The target is dodecin from Clostridia: MDIEKHLIITGTSETSWKDAITKTITEASKTIDYISGIKILEQRAKIDGNKISEYFVDLDLTFLIDLNRKDDK

Starting nanobody, numbered sequentially along its chain: QVQLVESGGGLVQAGGSLRLSCAASGFIFLIYDFGWYRQAPGKQRELVAAIDFLQSTNYGDSVKGRFTISRGNAKNTVYLQMNSLSVEDTAVYYCARKEISDDGELLESEVDYWGQGTQVTVSS

The predicted pose of the binder on its target:
């Protein structure tokens, strides 16, 4: 039986929300093996000169902790 | 190296059920959308079901209410539960991958990798 944990991460991009999402999930995947779900909490933008200068996404990543694996202390 | 490996196909009686699996490897599963397509002899390949990276789903009209797509993100596997099968569901079923998109549409032209396919045959 696994324990479910959540990680709230903000990702950014100068290009798009899609890029912010994919970069953020890619980085999280390097250290978290059991991501089971993704939720977009918020998409935000910084506006400069009537253009979007930076895209932000807040993600809730759900992952399972395998109870059969020992944690390092 | 990208792989999509379908399994679970076979022969089934009309009214029966099958569950297809698509095991994915060689890429980051979480940042892709997936779909199941099928092609019957002499027909064009058609979308059966799609699931995006947030697990939102979409279905072809002929399978709504009978088929369910899902994804096991921790298992890197896409599933298709097929219930109430009829002879018209006989086809080769393909797992397909595409990058996530802004509009949520599942265009076949955007598929960047196809599995080898698994045969589903429904007998009367």
């Amino acid at each position: 039986m696994d324990i479910e944990k959540h990680l709230i991460i903000t990702g950014t991009s100068e290009t798009s929300w899609k890029d912010a999402i994919t970069k953020t999930i890619t980085e999280a995947s390097k250290t978290i093996d059991y991501i089971s779900g993704i939720k977009i909490l918020e998409q935000r933008a910084k506006i400069d000169g009537n253009k979007i200068s930076e895209y932000f996404v807040d993600l809730d990543l759900t992952f399972l902790i395998d109870l059969n694996r020992k944690d390092d202390k | 190296q990208v792989q999509l490996v379908e399994s679970g196909g076979g022969l089934v009686q009309a009214g029966g059920s099958l569950r297809l699996s698509c095991a994915a490897s060689g890429f980051i599963f979480l940042i892709y959308d997936f779909g199941w397509y099928r092609q019957a002899p002499g027909k064009q390949r058609e979308l059966v079901a799609a699931i995006d990276f947030l697990q939102s789903t979409n279905y072809g009209d002929s399978v709504k209410g009978r088929f369910t797509i899902s994804r096991g993100n921790a298992k890197n596997t896409v599933y298709l539960q097929m219930n109430s099968l009829s002879v018209e569901d006989t086809a080769v079923y393909y797992c397909a991958r595409k990058e996530i998109s802004d509009d949520g549409e599942l265009l076949e032209s955007e598929v960047d990798y196809w599995g080898q396919g698994t045969q589903v045959t429904v007998s009367s």

Every structure and every change in binding described here is computed, not measured.

Trial 1. What does D102I, in the binder's CDR3, do to the starting design?

Prediction: Predicted affinity decreases sharply. Asp102 only grazes the target's Lys18, and with isoleucine there the nanobody cannot be placed reliably. So marginal a contact does not explain so large a loss. The starting design remains the incumbent.

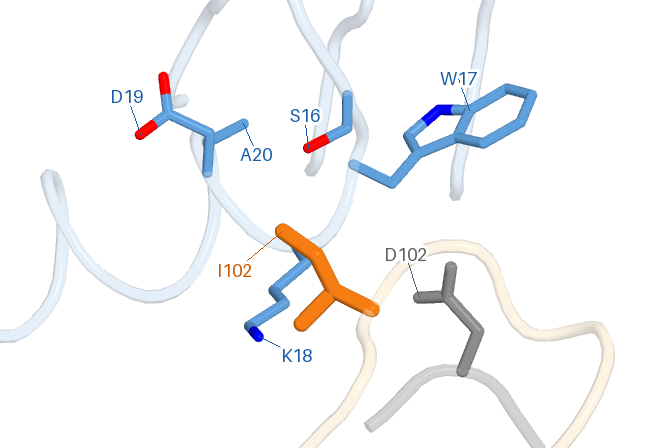
D102I overlaid on the earlier pose near target Trp17, Lys18 and Asp19, with the old side chain gray, the new one orange and target residues blue. Throughout, dashed lines are the polar contacts of just the one model drawn; the text goes by what most predictions agree on, which may be fewer bonds.

Trial 2. How does Q55Y+I100D, spanning CDR2 and CDR3, fare?

Prediction: There is a large decrease in predicted affinity, and no dependable complex emerges. Gln55 only brushes target Ser36 and Gly37, but Ile100 rests against target Lys18, Ile21 and Thr22, with a backbone hydrogen bond to Lys18. Burying a charge beside Ile21 is probably costly, although the two mutations are not separated.

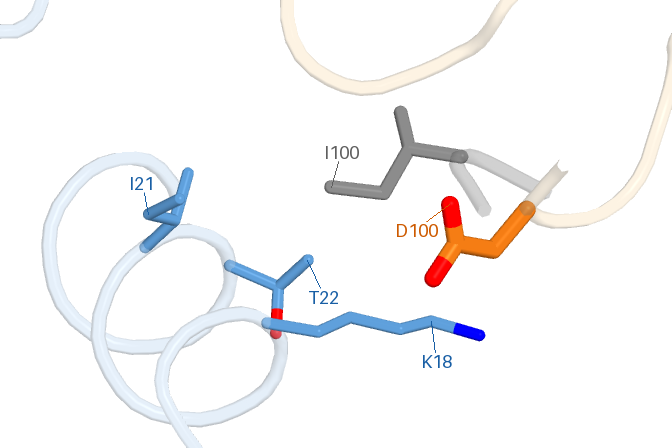
I100D overlaid on the earlier pose, with target Lys18, Ile21 and Thr22.

Trial 3. What follows from L106F in CDR3?

Prediction: Predicted affinity increases. Neither leucine nor phenylalanine holds a steady contact with the target, so the interface offers no direct explanation. The aromatic ring might help support the loop's shape. L106F is carried forward.

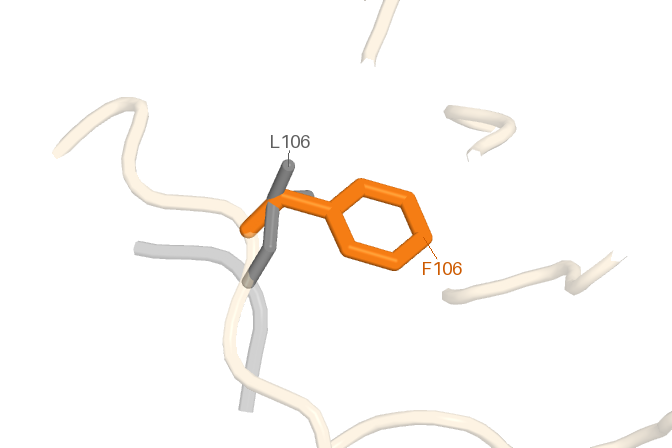
L106F, with no target residue near enough to be drawn.

Trial 4. What happens when Q55G removes a CDR2 side chain?

Prediction: The mutation decreases predicted affinity and is dropped. In the new incumbent, Gln55 forms a hydrogen bond to the backbone of target Ser36, on a strand. Glycine makes no lasting contact, and the binder's Phe53 also loses touch with target Ile38, suggesting that the glutamine helps hold CDR2 in place.

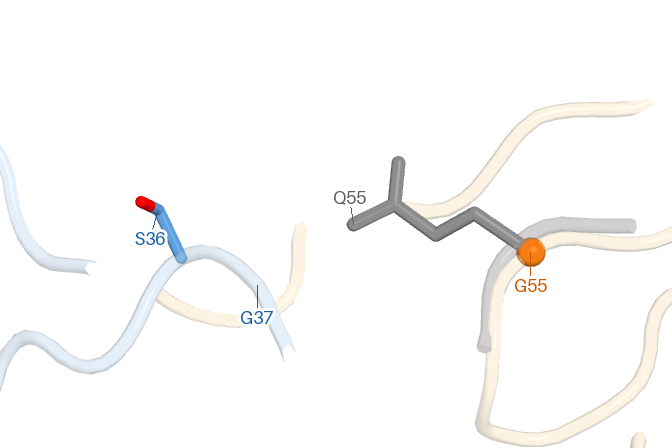
Q55G beside target Ser36 and Gly37.

Trial 5. How does L30I+E99K, in CDR1 and CDR3, compare with the incumbent?

Prediction: Predicted affinity decreases steeply, leaving the binding mode uncertain. Leu30 sits among the target's Ile25, Ile35 and Ile38, while Glu99 forms a salt bridge with target Lys18. Lysine would bring like charges together, and isoleucine's earlier branch may fit the hydrophobic patch poorly. Either or both could be responsible.

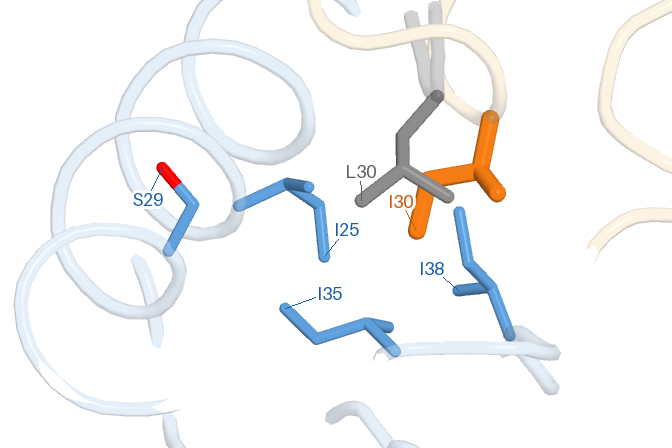
L30I among target Ile25, Ser29, Ile35 and Ile38.

Trial 6. Q55N keeps the CDR2 amide on a shorter side chain. What is the effect?

Prediction: A large decrease in predicted affinity results. The hydrogen bond to target Ser36 disappears, as does the contact between binder Phe53 and target Ile25. Asparagine is probably too short to reach the strand, though that does not explain why the loss exceeds glycine's.

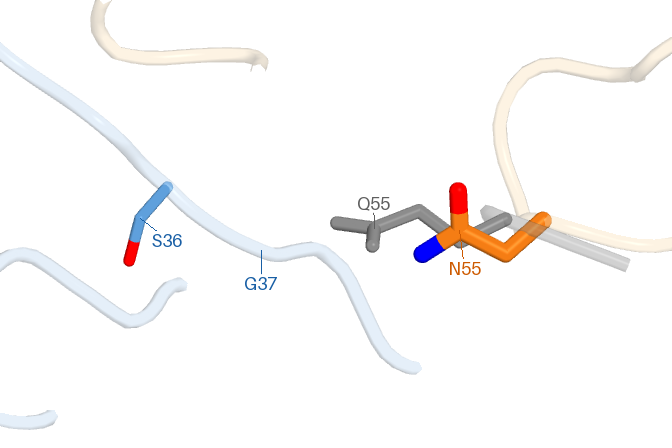
Q55N next to target Ser36 and Gly37.

Trial 7. What does I28L+L54M, in CDR1 and CDR2, do?

Prediction: The pair increases predicted affinity, and both mutations join L106F in the incumbent. Leu28 lies against target Thr26, as isoleucine did. Met54 retains leucine's contacts with target Ile38 and Ile40 and adds Lys39, perhaps because its flexible, unbranched chain can stretch along the strand. Elsewhere, binder Phe53 picks up target Ile40, and binder Ile100 regains the contact with target Ile21 seen in the starting design. Neither mutation can be credited alone.

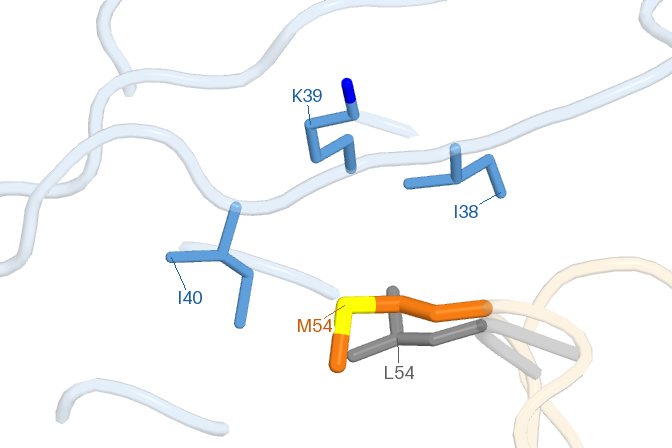
L54M alongside target Ile38, Lys39 and Ile40.

Trial 8. What if L28S puts a small polar residue in CDR1?

Prediction: Predicted affinity decreases greatly. Leu28 leans on Thr26 of the target's helix, whereas the serine variant has no well-defined placement. Serine likely lacks the nonpolar bulk to cover that part of the helix.

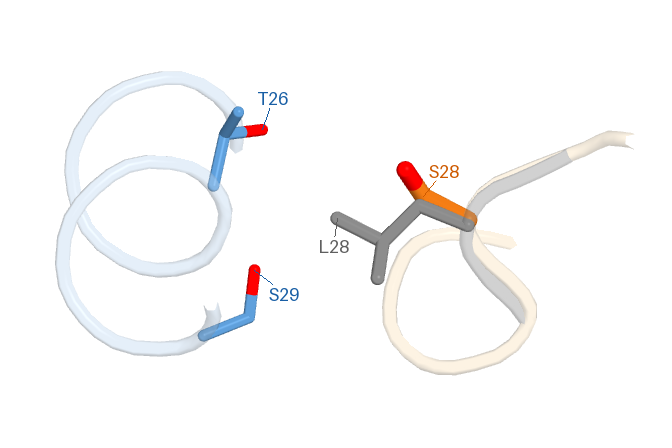
L28S superimposed on the earlier pose, near target Thr26 and Ser29.

Trial 9. How does the design respond to L30W+I100V, in CDR1 and CDR3?

Prediction: The decrease in predicted affinity is large, and the complex cannot be modelled with confidence. Tryptophan may be too bulky for Leu30's place among target Ile25, Ile35 and Ile38. Valine offers less surface than Ile100 to target Lys18, Ile21 and Thr22. Their separate effects are unknown.

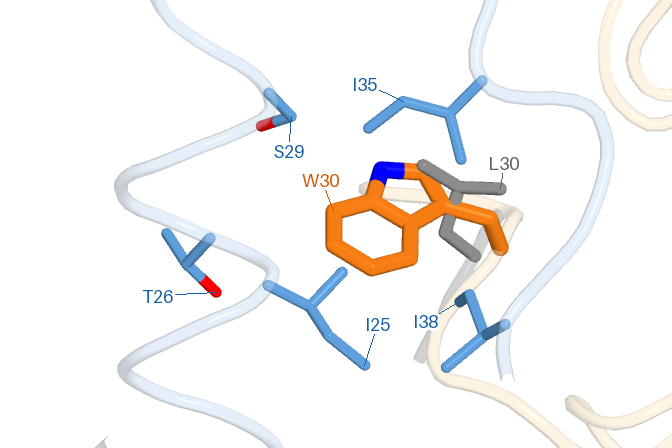
L30W overlaid on the earlier pose, with target Ile25, Ile35 and Ile38.

Trial 10. What comes of E99Y, exchanging a CDR3 acid for an aromatic ring?

Prediction: Predicted affinity decreases. Tyr99 still lies against target Lys18 and also reaches Thr22, but it cannot form glutamate's salt bridge. The extra packing apparently does not repay the lost charge pair.

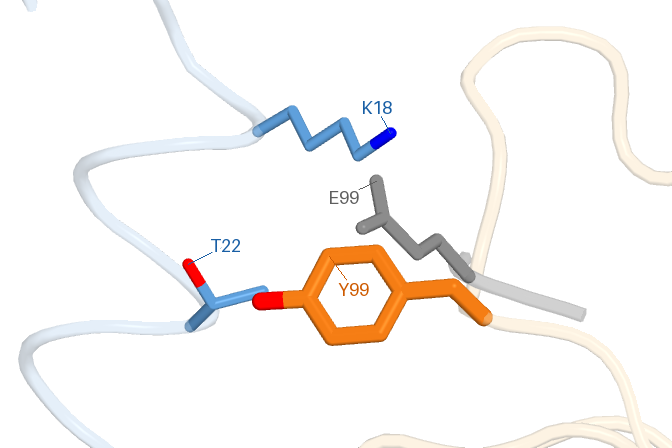
E99Y near target Lys18 and Thr22.

Trial 11. Does I100M, in CDR3, change anything?

Prediction: It decreases predicted affinity. Met100 keeps contact with target Lys18 and Ile21 and makes a backbone hydrogen bond to Lys18, but it gives up Thr22. Isoleucine's compact, branched shape may suit this helical surface better than a flexible chain does.

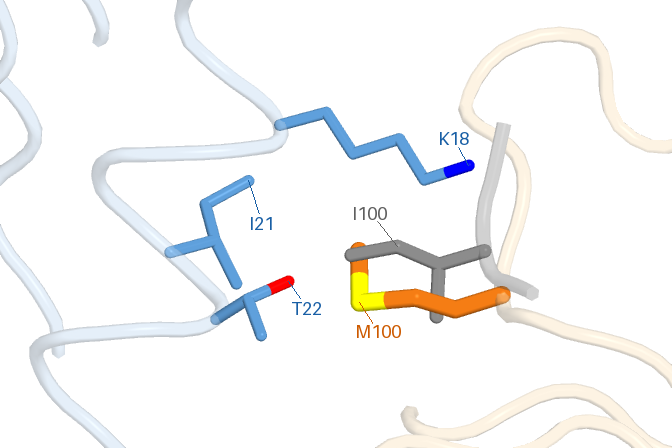
I100M against target Lys18, Ile21 and Thr22.

Trial 12. What is the result of L28T+M54L, which alters CDR1 and restores the starting leucine in CDR2?

Prediction: Together they decrease predicted affinity. Thr28 merely skims target Thr26 and Ser29, and Leu54 keeps target Ile38 and Ile40 but not Lys39. Binder Phe53 also parts from target Ile38 and Ile40, and binder Ile100 from target Ile21. The interface seems to loosen broadly, with neither mutation isolated as the cause.

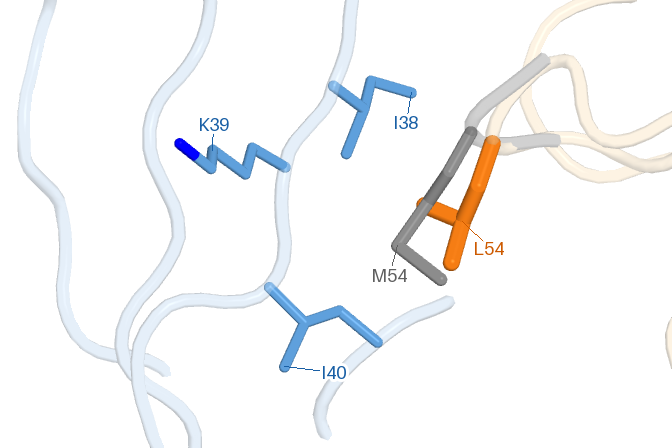
M54L beside target Ile38, Lys39 and Ile40.

Trial 13. What does D102I do in an incumbent carrying I28L+L54M+L106F?

Prediction: This time predicted affinity increases, and the mutation is kept. Where Asp102 hardly reached target Lys18, Ile102 nestles against the target's Trp17 and Ile21 on the helix and Ile40 and Gln43 on the strand, plausibly extending the hydrophobic interface. The same mutation caused a large predicted loss in trial 1, so its effect depends on the background. The intervening mutations may position CDR3 differently, but the contacts do not reveal which of them matters.

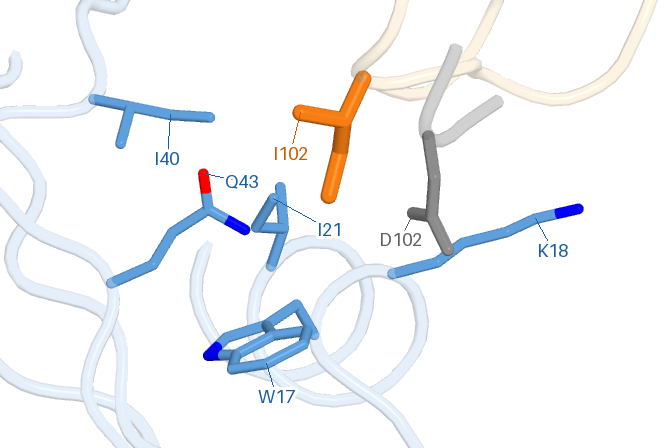
D102I among target Trp17, Lys18, Ile21, Ile40 and Gln43.

Trial 14. How does I100A, nearby in CDR3, affect the new incumbent?

Prediction: Predicted affinity decreases sharply. Ile100 covers target Lys18 and Ile21, and with alanine no reliable arrangement is found. A lone methyl group probably leaves a gap that Ile102 cannot make up for.

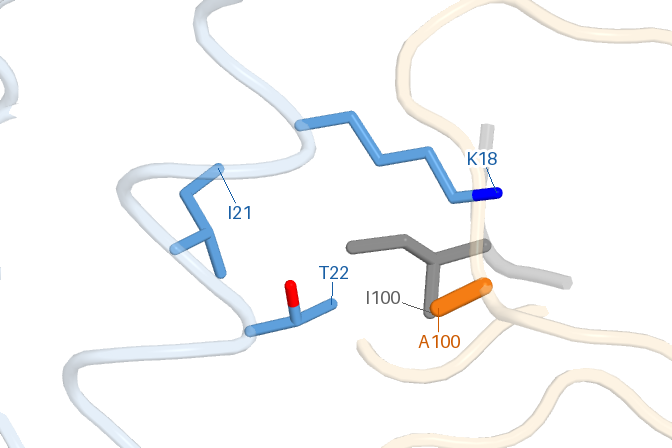
I100A facing target Lys18, Ile21 and Thr22.

Trial 15. What happens with L28N+E99D, in CDR1 and CDR3?

Prediction: Predicted affinity shows a large decrease, and the nanobody's position becomes uncertain. Asparagine puts a polar amide where Leu28 met target Thr26. Aspartate preserves Glu99's charge but may be too short to pair well with target Lys18. Both explanations are plausible, and this trial cannot distinguish them.

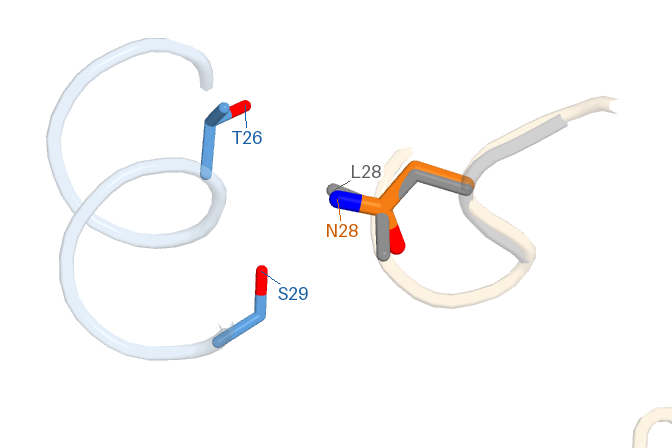
L28N superimposed on the earlier pose, with target Thr26 and Ser29.

Trial 16. What does I31L, a swap between isomers in CDR1, do?

Prediction: Predicted affinity is essentially unchanged, so the incumbent keeps Ile31. Both side chains rest on target Thr22 and Ile25. Binder Leu28 gains contact with target Ser29, while binder Glu99 loses its packing against target Lys18. The position appears to accept either branching pattern.

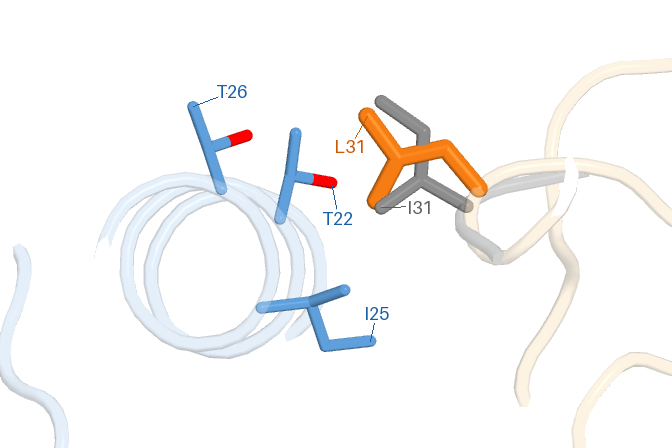
I31L beside target Thr22, Ile25 and Thr26.

The best design carries I28L+L54M+D102I+L106F, with a confidently modelled interface and a large increase in predicted affinity over the start: QVQLVESGGGLVQAGGSLRLSCAASGFLFLIYDFGWYRQAPGKQRELVAAIDFMQSTNYGDSVKGRFTISRGNAKNTVYLQMNSLSVEDTAVYYCARKEISIDGEFLESEVDYWGQGTQVTVSS

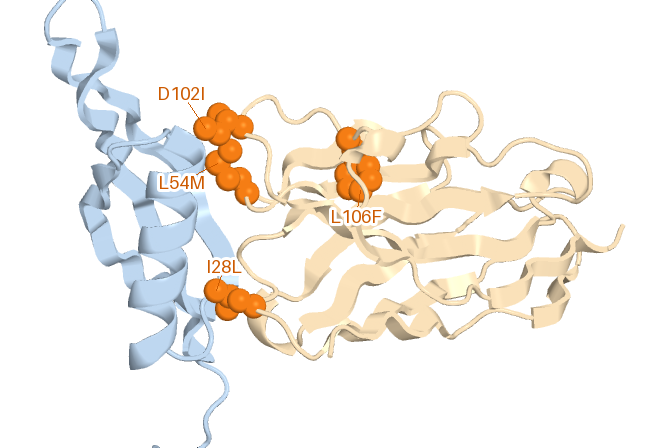
The final complex, with the target pale blue, the binder pale orange and the side chains that differ from the start as orange spheres.

Against this dodecin, the predictions favor a binder that covers the isoleucine-rich surface between helix and strand with well-fitted hydrophobic side chains. In CDR1, that means Leu28 on target Thr26, Leu30 among target Ile25, Ile35 and Ile38, and isoleucine or leucine at position 31. In CDR2, Phe53 spans helix and strand while Met54 follows target Ile38 to Ile40. In CDR3, isoleucine is preferred to methionine or alanine at position 100, and Ile102 reaches the patch around target Trp17, though it helps only in the later background. Phe106 is favored without any steady target contact.

Polar contacts border this core: binder Glu99 pairs with target Lys18, while binder Gln55 and framework Asn73 hydrogen-bond to the backbone of target Ser36. The predictions argue against shortening Gln55, removing the charge at binder position 99, or placing small or polar residues at 28 and 100. Replacing Leu30 also looks risky, although it is tested only alongside other mutations.